Interviewer: What is the starting design, and how does it sit on its target, a bacterial MmcQ/YjbR family DNA-binding protein?

The target sequence: MTPNDVRKLALSLPEAEEQAHFDKPSFRVRGKIFATLWEKEKRAVLKLSLEEQEAFVKLQPEVFAVTPWGHQGWTSVELARVDRALLGKLLVEAWRRIAPKRVVAAWDAAHPRAPAK

The starting nanobody, numbered sequentially along its chain: QVQLQESGGGLVQAGGSLRLSCAASGSTSSIFDMGWYRQAPGKQRELLASINFGDDTYYADSVKDRFTISRDNAKNTVYLQINSLKPEDTAVYYCNSDVLRRRGGVPDYWGQGTQVTVSS

Predicted structure:
């Protein structure tokens, strides 16, 4: 994936906005950051659950790395090596954790994961 | 490559205050966080406070009511306001920074330290 691929996907999510944060693009819902883009480093930094972080850092250490704030779930992802579908899923989950519940519910209804209602 | 320079240390009476500064230079655009540590004679270096790329802050329990970390608008300098100083705060205070690299790794950089001495 490229940094621009991440930007496009992040901004496709409901109420997602891009804002510069200390010279790094950040992606937010109502002021809360769910991901940042480190374009020179070709990495994305996003907040995973501690279980997700532990699993992916262990299983794919060439792709996922704990950051200095890893105890808060902030995880670095190598964009040149990450599977596109996996990063897309993780980005949606990061957004889901901070977006308003009714916005998430509407999005889930349009993107079903279980048998049709 | 990041160079860090601390300043603002000195001799102060118990109950007093100091503001420590850490100026970063070099490849500062990749800085992930900046933080303050201290080391007293015969003790291990301890983390006091840090501030990350998103302005989240951390404070050790021992100092959270007396110390405040901040960053100026230029983003190349962080401060540690240290209030209500006690003789046990006497130590060398170090600035530290972690940097995010293109090919992984999060190397860290240290300043030379600034002495804080609190007289009773």
């Amino acid at each position: 994936m490229t940094p621009n691929d991440v930007r496009k996907l992040a901004l496709s999510l409901p109420e997602a906005e891009e804002q510069a944060h200390f010279d790094k693009p950040s992606f937010r819902v109502r002021g809360k950051i769910f991901a940042t883009l480190w374009e020179k480093e070709k990495r994305a930094v996003l907040k995973l659950s501690l279980e997700e972080q532990e699993a992916f850092v262990k299983l794919q250490p060439e792709v996922f790395a704990v950051t200095p704030w890893g105890h808060q779930g902030w995880t670095s992802v190598e964009l040149a090596r990450v599977d596109r579908a996996l990063l897309g899923k993780l980005l949606v989950e990061a957004w889901r954790r901070i977006a308003p519940k009714r916005v998430v519910a509407a999005w889930d209804a349009a993107h079903p994961r279980a048998p049709a209602k | 490559q990041v160079q860090l320079q601390e300043s603002g240390g000195g001799l102060v009476q118990a109950g007093g205050s100091l503001r420590l500064s850490c100026a970063a230079s070099g490849s500062t655009s990749s800085i992930f966080d900046m933080g303050w540590y201290r080391q007293a004679p015969g003790k291990q270096r301890e983390l006091l406070a840090s501030i990350n790329f998103g302005d989240d802050t951390y404070y050790a329990d021992s100092v959270k009511d007396r110390f405040t970390i901040s960053r100026d608008n230029a983003k190349n300098t962080v401060y540690l306001q240290i209030n209500s100083l006690k003789p046990e705060d006497t130590a060398v205070y170090y600035c530290n920074s972690d940097v995010l690299r293109r090919r992984g790794g999060v190397p860290d950089y240290w300043g030379q330290g600034t002495q804080v001495t609190v007289s009773s």

Designer: The structures and binding outcomes here are all computed, not measured. The nanobody covers a patch of strands and loops. Its CDR1 residue F32 rests against target W38, V45, T67, P68 and W69, while F53 in CDR2 meets target T36, W38 and W74. CDR3 reaches target P68 and the helical K40 and E41.

Interviewer: Take F53Y+L100Y. Both original residues touch target W38, and F53's backbone hydrogen-bonds to target H21. Is this mutant expected to keep, gain or lose binding?

Designer: It is likely to lose a great deal, and it has no reliable pose. The bulkier, more polar tyrosines may fit poorly around that tryptophan.

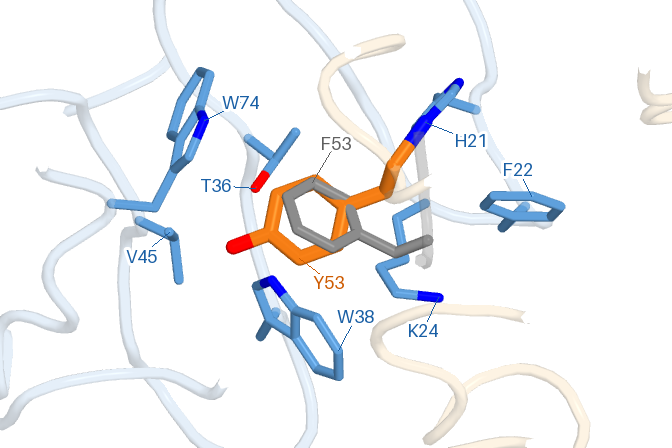
F53Y beside target T36, W38 and W74, with the old side chain gray, the new one orange and target residues blue. Throughout, dashed lines are the polar contacts of just the one model drawn; only those that persist from model to model count as bonds in the text.

Interviewer: Is D33E+G104E neutral for binding? D33 lies against target W69 and hydrogen-bonds to it, while G104 in CDR3 has no lasting contact.

Designer: No, it is predicted to be very detrimental, with no dependable placement. The longer glutamate may misalign the hydrogen bond, or losing glycine may restrict CDR3.

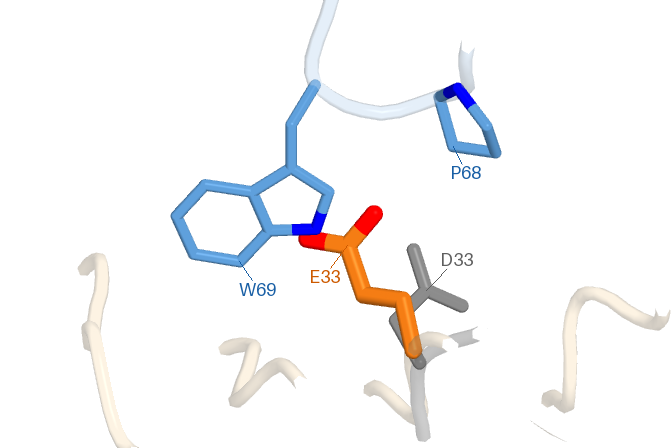
D33E, overlaid on the starting pose, near target P68 and W69.

Interviewer: In CDR2, N52 touches target W69. In CDR3, R103 sits near the similarly charged target R81. My colleague thinks N52D+R103S binds more poorly than the current lead. Does it?

Designer: Yes, far more poorly in the prediction, and its position is uncertain. Serine should relieve the repulsion, so I suspect the new charge against the tryptophan.

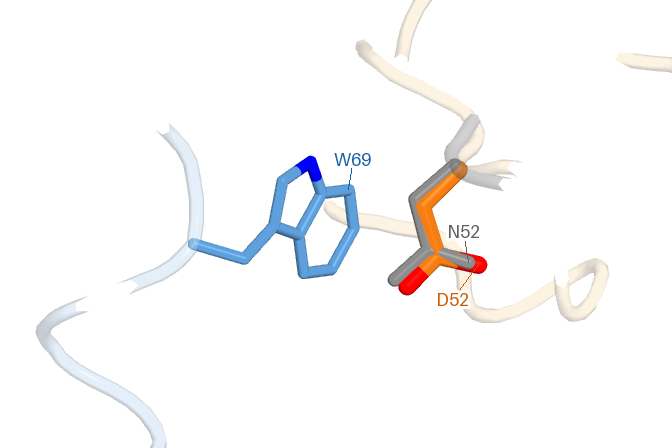
N52D, overlaid on the starting pose, beside target W69.

Interviewer: Say we make G54L+D56V in CDR2, where G54 grazes target H21 and D56 contacts target W69. Gain, loss or no real change?

Designer: A predicted loss, though a milder one, again without a trustworthy pose. Leucine may be too large here, or valine may lack a useful polar group.

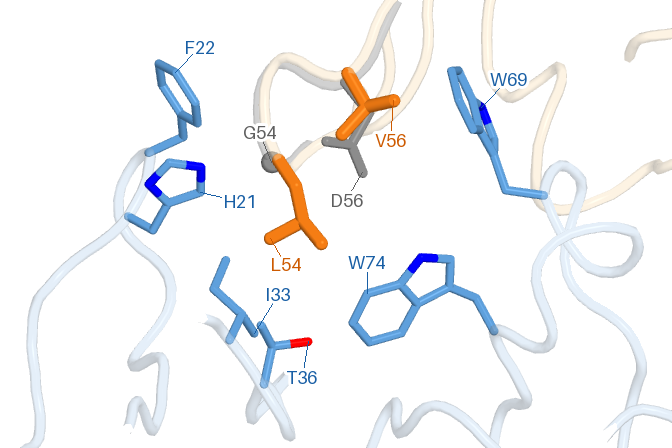
G54L+D56V, overlaid on the starting pose, near target H21, I33, W69 and W74.

Interviewer: Does binding get better or worse with I31Q+R102Y? I31 in CDR1 brushes target W38. R102 in CDR3 contacts target E41 and hydrogen-bonds to the backbone of target K40.

Designer: Much worse, most likely, with no clear pose. Tyrosine lacks the charge that suits a neighbouring glutamate, and I31 may help shape its loop.

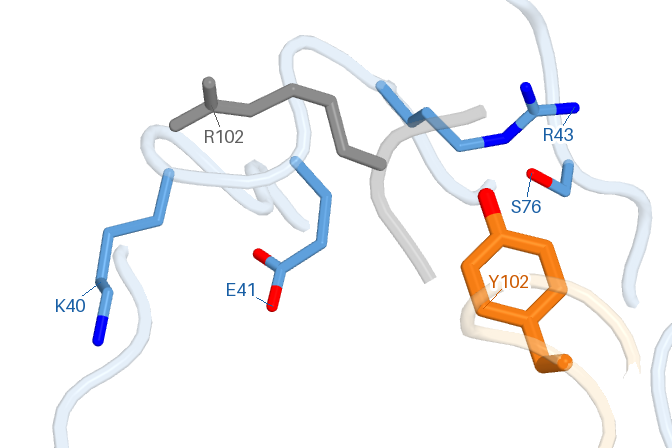
R102Y, overlaid on the starting pose, near target K40, E41 and R43.

Interviewer: R101 only skims target E41 and R43, and R103 is near target R81. Should R101K+R103Y keep, gain or lose binding?

Designer: It is expected to lose heavily, and it finds no convincing position. Such sparse contacts don't explain that.

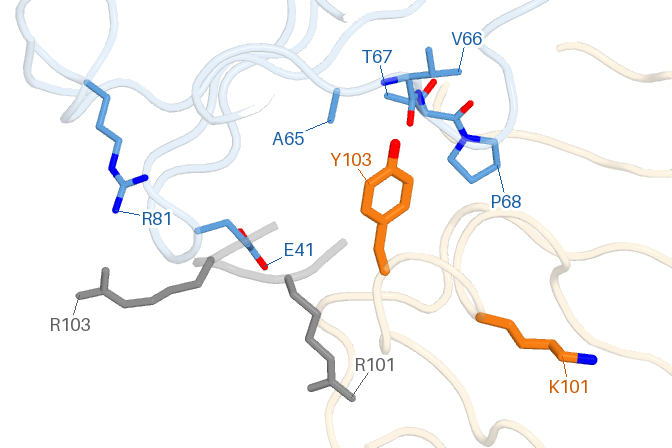
R101K+R103Y, overlaid on the starting pose, near target E41, P68 and R81.

Interviewer: Is F53Y+D56R a neutral change? It alters the ring against target W38 and W74, and the aspartate against target W69.

Designer: No, it is computed to be strongly detrimental, with the pose unresolved. The added hydroxyl is again a suspect, but so is the long, oppositely charged arginine.

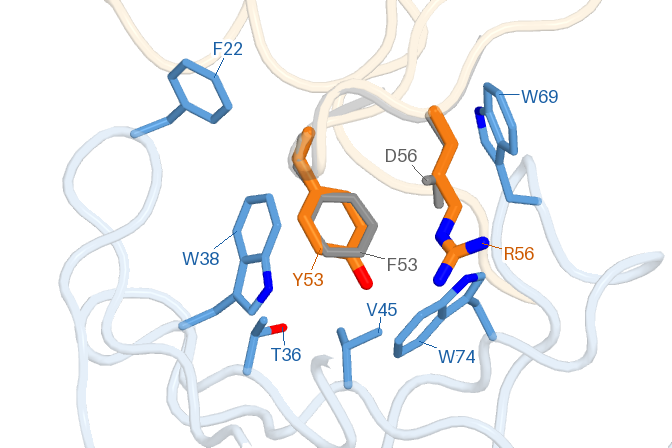
F53Y+D56R, overlaid on the starting pose, among target W38, W69 and W74.

Interviewer: S30 in CDR1 hydrogen-bonds to target E41, and N52 leans on target W69. Is S30N+N52S a weaker binder than the current lead?

Designer: Yes, much weaker by prediction, and it cannot be placed with confidence. Asparagine may spoil the hydrogen bond's geometry, or serine may cover too little of the tryptophan.

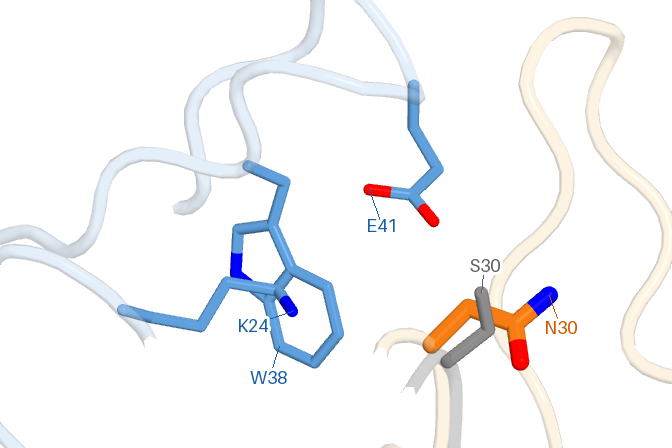
S30N near target K24, W38 and E41.

Interviewer: Suppose we try F53Y+D56A, at those same contacts with target W38, W74 and W69. Gain, loss or no change?

Designer: A large modelled loss, with no reliable pose. Tyrosine at 53 has now fared badly with three different partners, suggesting its hydroxyl is unwelcome, though it is never tested alone.

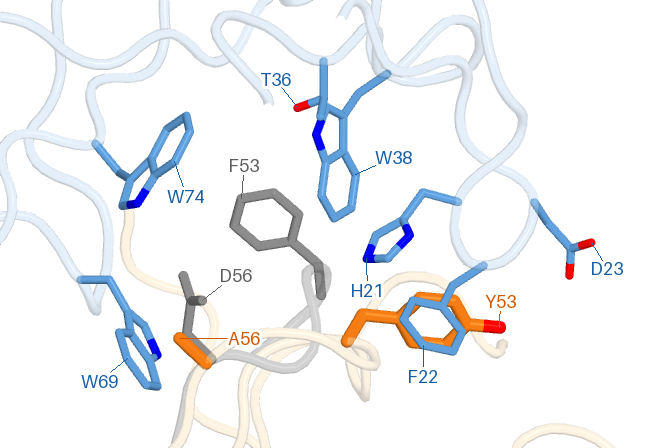
F53Y+D56A, overlaid on the starting pose, near target T36, W38, W69 and W74.

Interviewer: N52D+F53L changes neighbours that touch target W69 and target T36, W38 and W74, respectively. Better or worse?

Designer: Far worse, most likely, and the placement is uncertain. Leucine keeps the hydrophobicity but gives up the flat ring, and aspartate at 52 remains suspect.

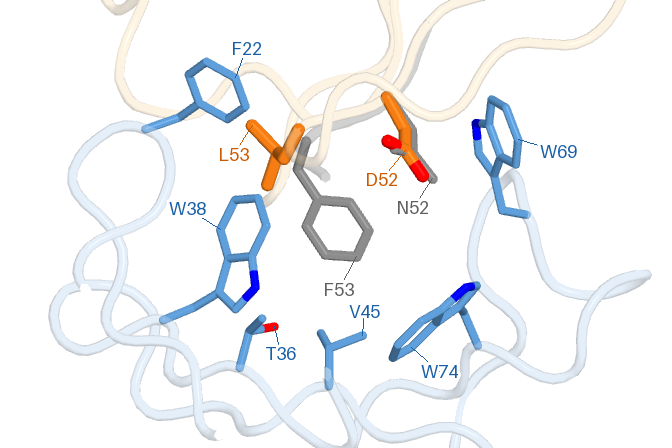
N52D+F53L, overlaid on the starting pose, near target W38, W69 and W74.

Interviewer: D98 and V106 in CDR3 both rest on target P68. Is D98F+V106A expected to keep, gain or lose binding?

Designer: It is likely to gain, and it becomes the current lead. Both new residues still touch the proline, the pose shifts, and binder D56 gains a hydrogen bond to target W74. An aromatic ring plausibly suits proline better than a carboxylate does, and alanine may make room, but their contributions can't be separated.

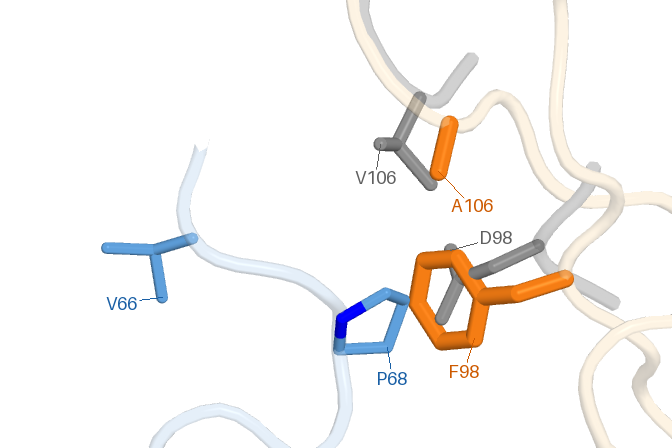
D98F+V106A beside target V66 and P68.

Interviewer: On that background, is F32V+F53V neutral? These rings flank target W38, with F32 also reaching target W69 and F53 target W74.

Designer: No, it is predicted to be severely detrimental, leaving no credible pose. Valines are probably too short to fill the space between the tryptophans.

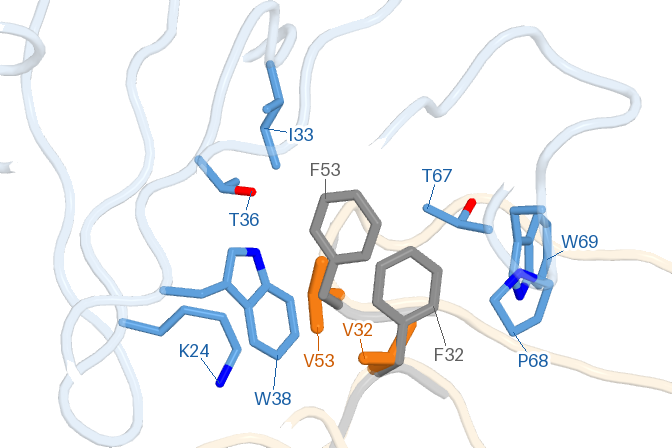
F32V+F53V, overlaid on the current lead's pose, around target T36, W38 and W69.

Interviewer: My colleague expects F32W+I51P to bind more poorly than the current lead. F32 spans target W38 to W69, and I51 in CDR2 scarcely meets target W69. Is that so?

Designer: Yes, the predicted drop is large, and the pose is unclear. Tryptophan may overfill the site, or proline may distort the backbone leading into CDR2.

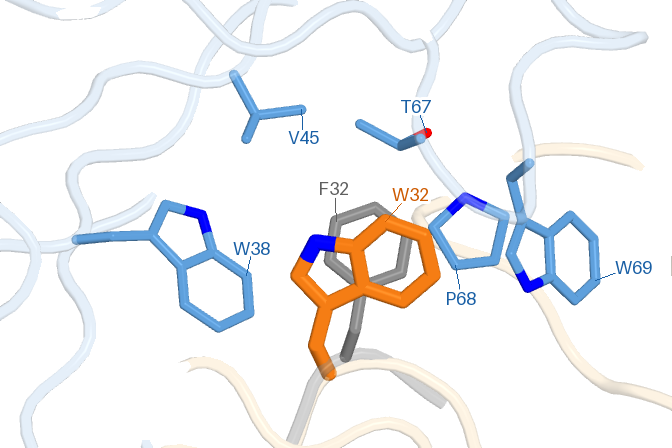
F32W, overlaid on the current lead's pose, among target W38, V45, P68 and W69.

Interviewer: Say we make F32L+F98L, replacing two rings that touch target P68. Gain, loss or no real change?

Designer: A steep computed loss, with no dependable placement. Both positions stay hydrophobic, so aromatic shape or size seems to matter for at least one.

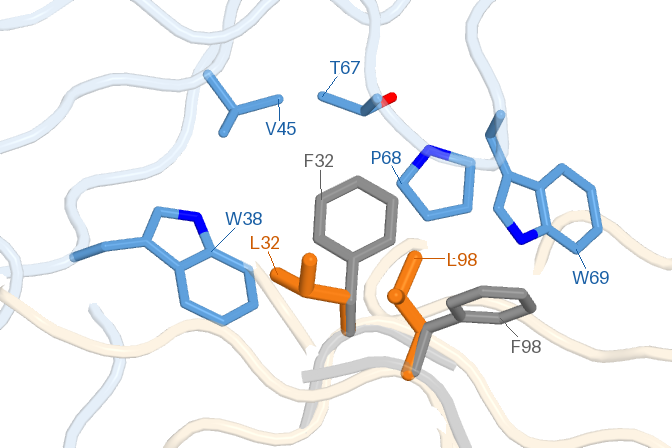
F32L+F98L, overlaid on the current lead's pose, near target W38, P68 and W69.

Interviewer: Is binding better or worse with F53E+R102Y? F53 still meets target T36, W38 and W74. R102 now touches target E41 and the like-charged K42, with a backbone hydrogen bond to target R43.

Designer: Much worse, most likely, and no pose is convincing. Burying glutamate among tryptophans should be costly, and tyrosine at 102 also appeared in an earlier losing mutant.

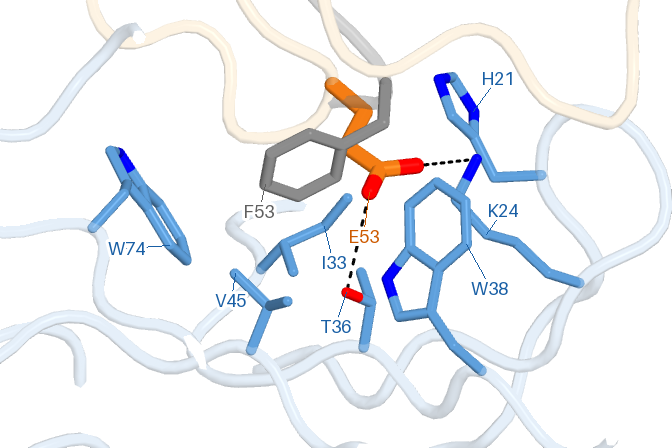
F53E among target T36, W38, V45 and W74.

Interviewer: G54 now just brushes target I33, and R103 has no persistent contact. Should G54A+R103S keep, gain or lose binding?

Designer: It is expected to gain, and it takes over as the current lead. A54 nestles against target I33 and W74, while S103 only grazes target R43. The methyl group may fill a gap too small for leucine, although serine could also contribute. Its presence here strengthens the suspicion that N52D drove the loss in N52D+R103S.

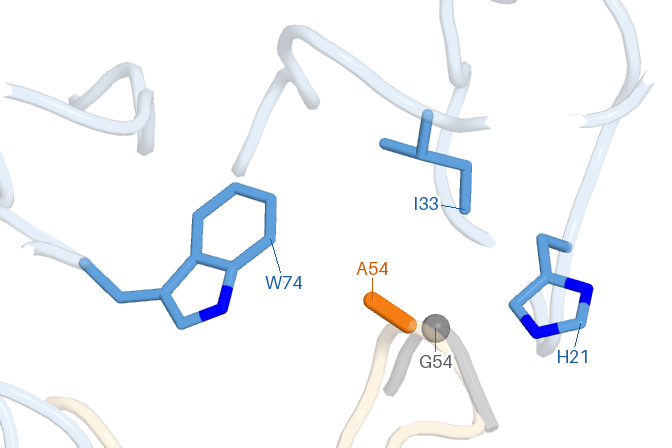
G54A near target H21, I33 and W74.

Interviewer: Which design is best overall?

Designer: That one, carrying G54A+D98F+R103S+V106A. It is predicted to bind far better than the starting nanobody, and its modelled interface is confident.

Its sequence: QVQLQESGGGLVQAGGSLRLSCAASGSTSSIFDMGWYRQAPGKQRELLASINFADDTYYADSVKDRFTISRDNAKNTVYLQINSLKPEDTAVYYCNSFVLRRSGGAPDYWGQGTQVTVSS

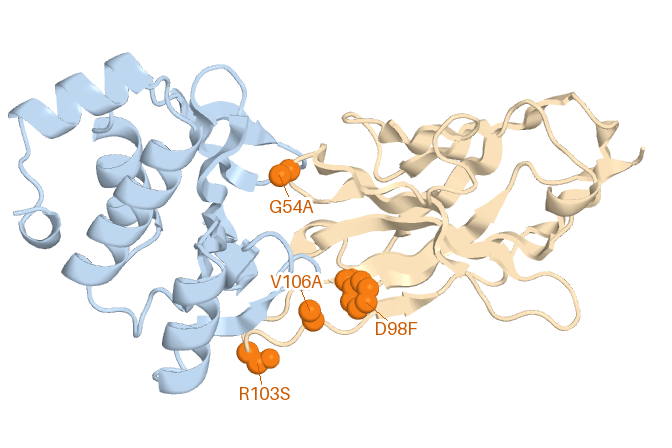
The final complex, with the target pale blue, the binder pale orange and the substituted side chains as orange spheres.

Interviewer: So what does this target want from a binder?

Designer: The predictions favor phenylalanine at binder positions 32 and 53, set among target W38, W69 and W74. Every mutant replacing either fares much worse, although substitutions always come in pairs. They also favor an aromatic residue at 98 with a small one at 106 against target P68, and alanine at 54 together with serine at 103.

Around that core, the best design keeps binder D33, N52 and D56 against target W69, L100 on target W38, and S30 and R102 beside target E41. The predictions argue against resizing the central rings, putting a hydroxyl or charge at 53, or introducing aspartate at 52 or tyrosine at 102.